User: The target is a DUF192 domain-containing protein, and the binder is a nanobody, each numbered sequentially.

Target: MSAQKDGAGNGGSPSVKTPTWAPTGAPPEVLVVDGRVTDVPLWRARKRKERNTGLLGTDGLHGALWIESCNWIHTFGMRYDIDVVYINRRGLVVAVTTAARRRLGAPRFSAHSVIEMEAGHAALAGIREGSTCRATKHD

Starting binder: EVQLVESGGGLVQPGRSLTLSCAASGSTFKNPIDGWYRQAPGKQRELVAAILGSTLQYADSVKGRFTISRDNAKNSIYLQMNSLRPEDTALYYCARLDVDSRSSGYWGQGTQVTVSS

Backbone model:
Amino acid sequence: MSAQKDGAGNGGSPSVKTPTWAPTGAPPEVLVVDGRVTDVPLWRARKRKERNTGLLGTDGLHGALWIESCNWIHTFGMRYDIDVVYINRRGLVVAVTTAARRRLGAPRFSAHSVIEMEAGHAALAGIREGSTCRATKHD
Amino acid sequence: EVQLVESGGGLVQPGRSLTLSCAASGSTFKNPIDGWYRQAPGKQRELVAAILGSTLQYADSVKGRFTISRDNAKNSIYLQMNSLRPEDTALYYCARLDVDSRSSGYWGQGTQVTVSS
Repeated sequence: MSAQKDGAGNGGSPSVKTPTWAPTGAPPEVLVVDGRVTDVPLWRARKRKERNTGLLGTDGLHGALWIESCNWIHTFGMRYDIDVVYINRRGLVVAVTTAARRRLGAPRFSAHSVIEMEAGHAALAGIREGSTCRATKHD
Repeated sequence: EVQLVESGGGLVQPGRSLTLSCAASGSTFKNPIDGWYRQAPGKQRELVAAILGSTLQYADSVKGRFTISRDNAKNSIYLQMNSLRPEDTALYYCARLDVDSRSSGYWGQGTQVTVSS
């Protein structure tokens, strides 16, 4: 099996701004904050491999990653700082933190899932403790 | 399945030292992240120290006083606590995560450390 790479922009490796395990292109969902549909693309990590990988191998994220069945994160292997939005099973934000690289975080036992974004982007999306977050299809 | 058992807690006077131990058993991770956390009544569980290979992390409140270490042959994690203060009083938990996983890790049952006159 020969390794063959073809892509637009030959001449260097492009920055990876989407989860490495996701299909190329935009995800099918967007983030909803406090009932307002946003323009923030939303990936969902549901399968164990997706949840385990998260944003490893990326140089940033054009959007948000919702990691299901998660209340505790680390940033070892990450290439950039992230915001971590802890969400209970009803979609309520119970905590928002910024995690620097190469850190073990603290758990939030009331959380059922987390949303990860580039550092500073949770605030830009209007997310705060007490907000409600959901996903919806943008088509 | 990982099991973690902490020991070495107790009642001590301010300024004294304790060593906590955590014996790990069960499934072995290729690259474990090991940590010590603590939780005082009415407070959230906070990270005290973490170790991944040669990389160390300490809470600012314990820097210079606490040292985390790992003995891979014994599959054990230690927390040396020097110059103990009343505010170090808490239930101390050992935790283990897999560096290749962003999902939940494993917890011990905890060992109580009480620092008082």

Model: Every structure and binding outcome here is a computational prediction, not a measurement.

User: Evaluate how valine 99 to isoleucine, aspartate 100 to proline and serine 104 to tyrosine affect this binder.

Model: The variant is predicted to underperform the parent sequence by far. In the binder's CDR3 loop, Ile99 rests against target His74 but loses Val99's backbone hydrogen bond to it. Tyr104 reaches target Ser69, while position 100 stays peripheral. Proline may distort the loop, though no edit is isolated.

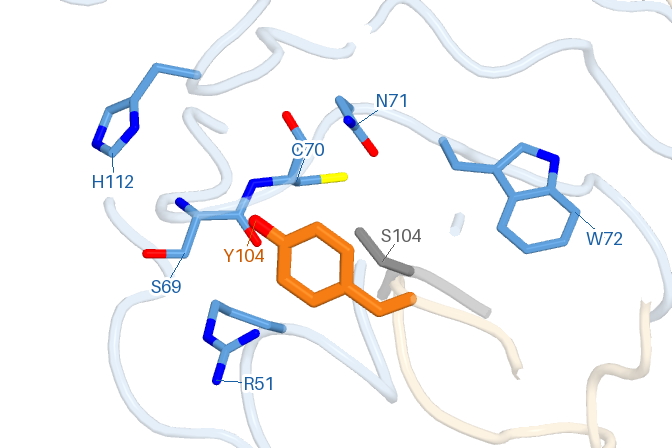
Serine 104 to tyrosine near target Ser69 and Trp72, with the old side chain gray, the new one orange and target residues blue. These views use one predicted model apiece and draw its polar contacts as dashes; only those that persist from model to model count as bonds in the text.

User: Leucine 97 to isoleucine, arginine 102 to glutamine and serine 103 to threonine would impair recognition. True?

Model: Not true; predicted recognition improves, and this becomes the parent sequence. Gln102 replaces a salt bridge to target Glu116 with a hydrogen bond and adds bonds to the backbone of target Leu55 and His74. Thr103 gives up serine's bond to target Asn52, bonds to the backbone of Arg51 and nestles against Arg51, Ile67 and Cys70. Ile97 keeps leucine's contacts, so the other two edits plausibly explain the gain.

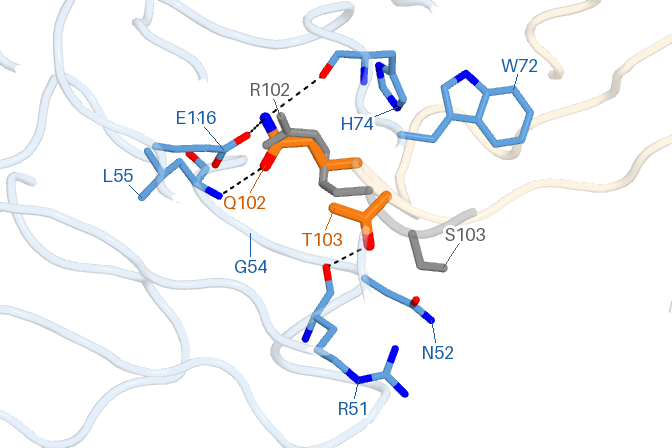
Arginine 102 to glutamine and serine 103 to threonine, with target Arg51, Asn52 and Glu116.

User: Is binding worse or better with isoleucine 97 to tryptophan and threonine 103 to phenylalanine?

Model: Far worse, by prediction. Trp97 adds contact with target His74, but binder Val99 loses its bond there. Phe103 loses target Ile67 and the bond to Arg51. The larger rings may push the loop out of place.

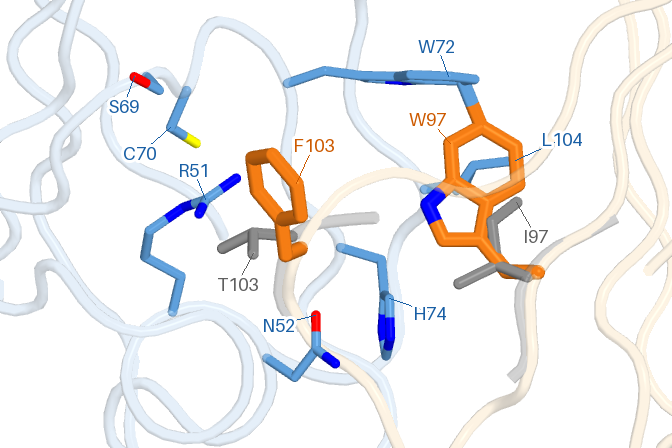
Isoleucine 97 to tryptophan and threonine 103 to phenylalanine, with target Arg51, Trp72 and His74.

User: Tell me plainly whether glycine 35 to tyrosine with serine 101 to alanine helps or harms binding.

Model: It harms predicted binding greatly. Binder Gly35, in CDR1, grazes target Leu104, and Ser101 contacts target Asn52 and His74. The variant cannot be placed reliably on the target, so crowding by tyrosine is only a guess.

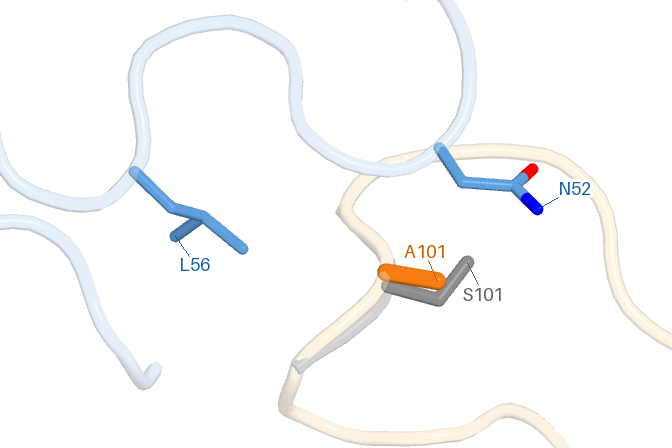
Serine 101 to alanine, with target Asn52 and Leu56.

User: Can you tell me whether binding gets worse or better with valine 99 to isoleucine and glycine 105 to alanine?

Model: Better, the prediction says, and both edits carry forward. Ile99 keeps valine's contacts with target His74 and Phe76. Ala105 presses against target Trp72, which glycine only brushes, so its methyl may fill a small gap. Binder Gln57 also gains a bond to the backbone of target Arg102, while some packing elsewhere disappears.

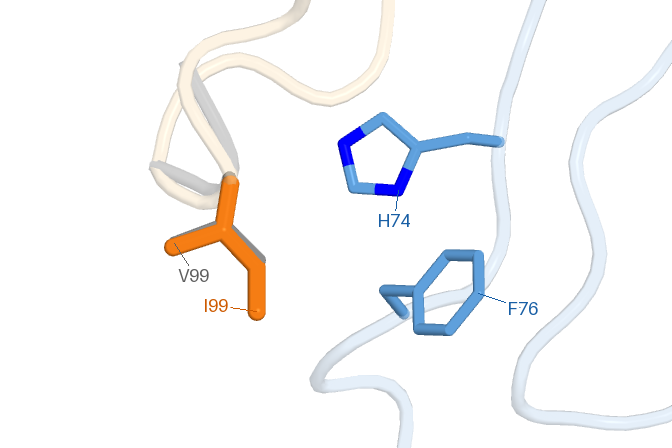
Valine 99 to isoleucine, with target His74 and Phe76.

User: True or false: glutamine 57 to tryptophan with serine 101 to tyrosine would boost affinity.

Model: False; predicted affinity goes down. In CDR2, Trp57 loses the bond to target Arg102 and finds no lasting replacement. Tyr101 keeps serine's contacts, but binder Ile99 loses its bond to target His74. Those lost bonds may explain the decline.

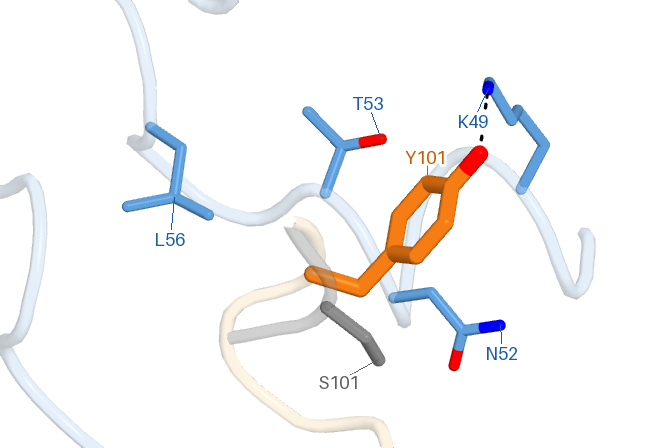
Serine 101 to tyrosine, with target Lys49, Asn52 and Leu56.

User: Evaluate isoleucine 99 to tryptophan and glutamine 102 to threonine against the parent sequence.

Model: This variant is expected to fall far short. Trp99 lies against target Phe76 and Gly77 but loses the backbone bond to His74. Thr102 lacks glutamine's bonds to target Leu55 and Glu116, probably because it is too short to reach them.

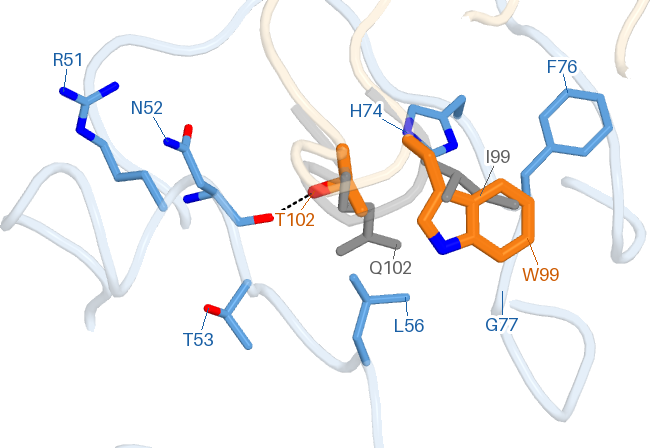
Isoleucine 99 to tryptophan and glutamine 102 to threonine, with target Asn52, His74 and Phe76.

User: Serine 101 to valine, threonine 103 to valine and serine 104 to alanine would impair recognition. True?

Model: Not true; predicted recognition stays about steady, and the parent sequence stands. Val101 keeps serine's contacts. Val103, shaped like threonine, still fits against target Arg51, Ile67 and Cys70 without a hydrogen bond, and Ala104 drops a bond to target Asn52. Shape therefore seems to matter more here than those hydroxyls.

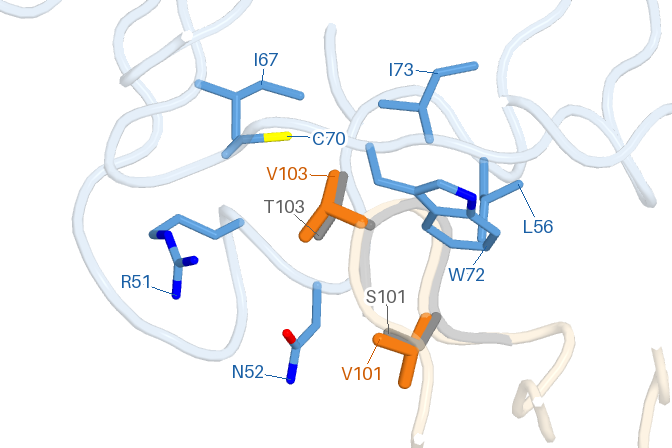
Serine 101 to valine and threonine 103 to valine, with target Asn52, Ile67 and Cys70.

User: Is binding worse or better with isoleucine 33 to tyrosine and serine 101 to tyrosine?

Model: Much worse, as modelled. In CDR1, Tyr33 keeps target Phe76 but loses Leu104, while Tyr101 retains serine's contacts. Binder Tyr37, Gln57 and Ile99 all lose hydrogen bonds, although Thr103 gains some, suggesting that the added bulk shifts the interface.

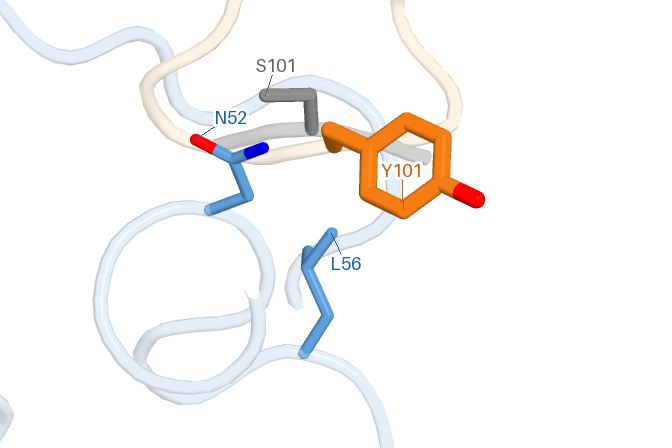
Serine 101 to tyrosine, with target Asn52 and Leu56.

User: Tell me plainly whether leucine 52 to glycine with serine 104 to tyrosine helps or harms.

Model: It helps predicted binding, giving a new parent sequence. Gly52 surrenders leucine's contact with target Phe76, which binder Thr55 now meets. Tyr104 loses serine's bond to target Asn52 and only skims the surface, and binder Ile99 loses its bond to target His74. The contacts do not readily explain the gain.

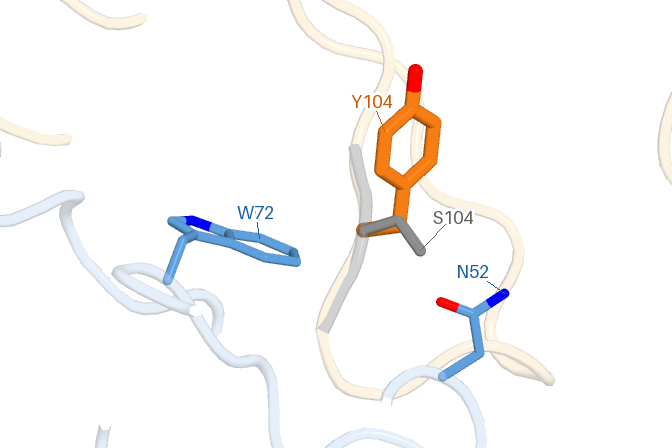
Serine 104 to tyrosine, with target Asn52 and Trp72.

User: Does binding get worse or better with isoleucine 97 to methionine and tyrosine 104 to leucine?

Model: Worse, by prediction. Met97 keeps target Trp72 and Leu104 but loses His74, while binder position 104 remains marginal. Flexible methionine may fill this site less snugly than isoleucine, though either edit could contribute.

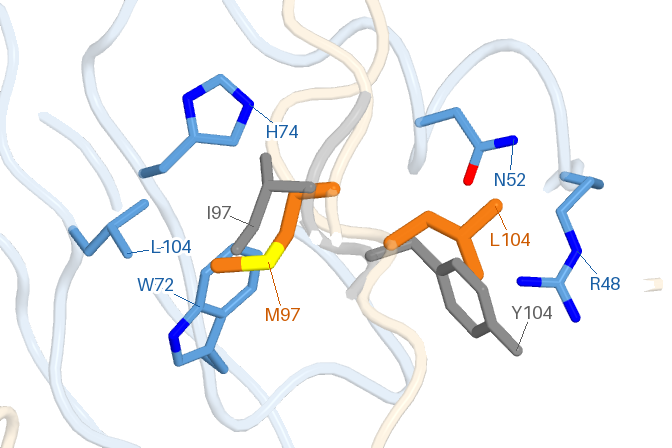
Isoleucine 97 to methionine and tyrosine 104 to leucine, with target Asn52, Trp72 and His74.

User: True or false: alanine 50 to aspartate with serine 101 to methionine would boost affinity.

Model: False; computed affinity stays roughly level, and neither edit is kept. Asp50 touches target Leu104 as alanine does. Met101 adds contact with target Asn52 and preserves the bond to His74, which uses the binder's backbone and so needs no particular side chain.

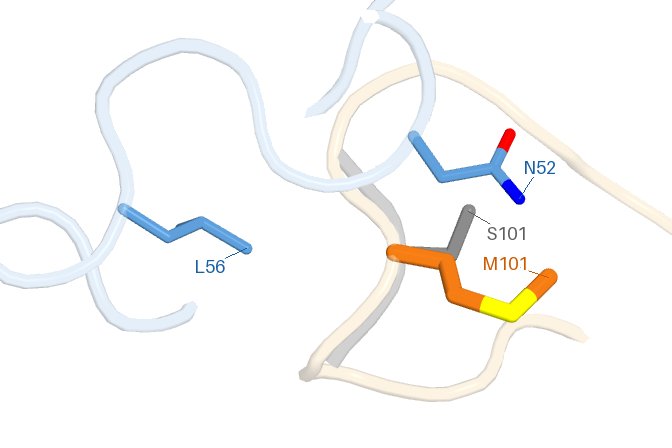
Serine 101 to methionine, with target Asn52 and Leu56.

User: Evaluate how glutamine 102 to arginine and threonine 103 to phenylalanine affect the binder.

Model: It is predicted to underperform the parent sequence badly. Binder Arg102 forms a salt bridge with target Glu116 but loses the bond to Leu55. Phe103 again loses target Ile67 and the bond to Arg51, suggesting that its ring cannot fit where threonine sits.

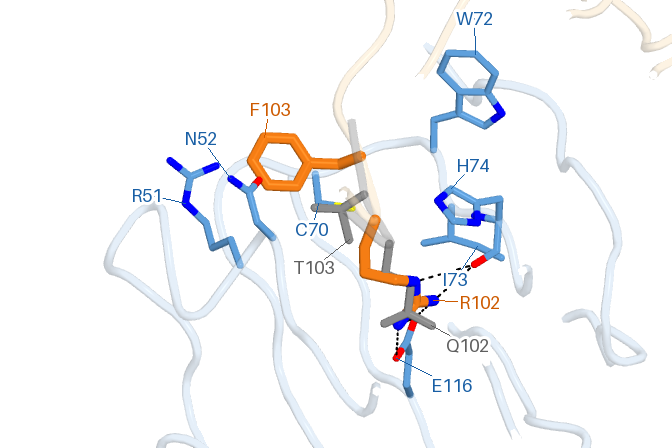
Glutamine 102 to arginine and threonine 103 to phenylalanine, with target Arg51, Cys70 and Glu116.

User: Threonine 103 to tyrosine, tyrosine 104 to phenylalanine and alanine 105 to glycine would impair recognition. True?

Model: True, predicted recognition is severely impaired. Tyr103 hydrogen-bonds to target Arg51 but loses Ile67, Phe104 stays peripheral, and Gly105 gives up alanine's packing against target Trp72. Both bulk at 103 and the missing methyl may contribute.

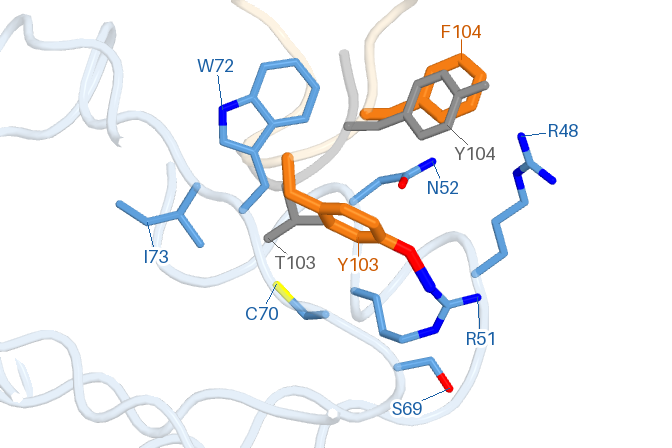
Threonine 103 to tyrosine and tyrosine 104 to phenylalanine, with target Arg51, Asn52 and Cys70.

User: Is binding worse or better with isoleucine 97 to methionine, glutamine 102 to arginine and threonine 103 to aspartate?

Model: Far worse, as computed. Binder Arg102 and Asp103 form salt bridges with target Glu116 and Arg51, respectively, yet lose target Leu55 and Ile67. Met97 loses target His74. The charge pairs may not repay the lost fit and the cost of shedding water.

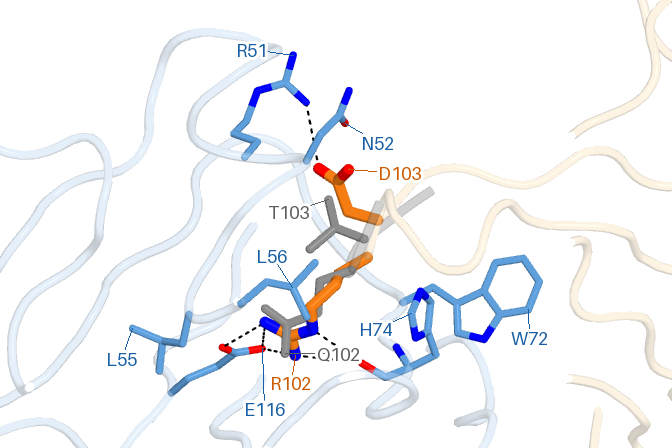
Glutamine 102 to arginine and threonine 103 to aspartate, with target Arg51, Leu55 and Glu116.

User: Which design is best overall?

Model: The one carrying Gly52, Ile97, Ile99, Gln102, Thr103, Tyr104 and Ala105, which is predicted to bind far better than the start.

Final binder: EVQLVESGGGLVQPGRSLTLSCAASGSTFKNPIDGWYRQAPGKQRELVAAIGGSTLQYADSVKGRFTISRDNAKNSIYLQMNSLRPEDTALYYCARIDIDSQTYAYWGQGTQVTVSS

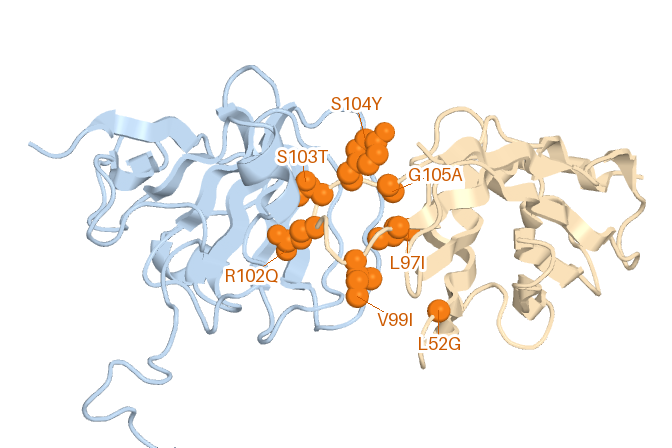
The final complex, with the target pale blue, the binder pale orange and changed side chains as orange spheres.

User: What does this target want from a binder?

Model: The predictions favor compact hydrophobic side chains against target Trp72, Phe76 and Leu104, supplied by binder Ile33, Ile97, Ile99 and Ala105. Framework Tyr37, Arg45, Leu47 and Trp107 extend that surface, and binder Gln57 bonds to the target's backbone.

At binder position 102 they favor glutamine, long and neutral, reaching target Leu55, His74 and Glu116. At 103 they favor a small branched residue, threonine or valine, against target Ile67 and Cys70. Binder positions 101 and 104 appear more tolerant.

They disfavor variants with aromatics or aspartate at 103, arginine or threonine at 102, methionine at 97, or large rings at 33, 35, 57, 97 or 99. Because the edits come in combinations, each preference remains an inference.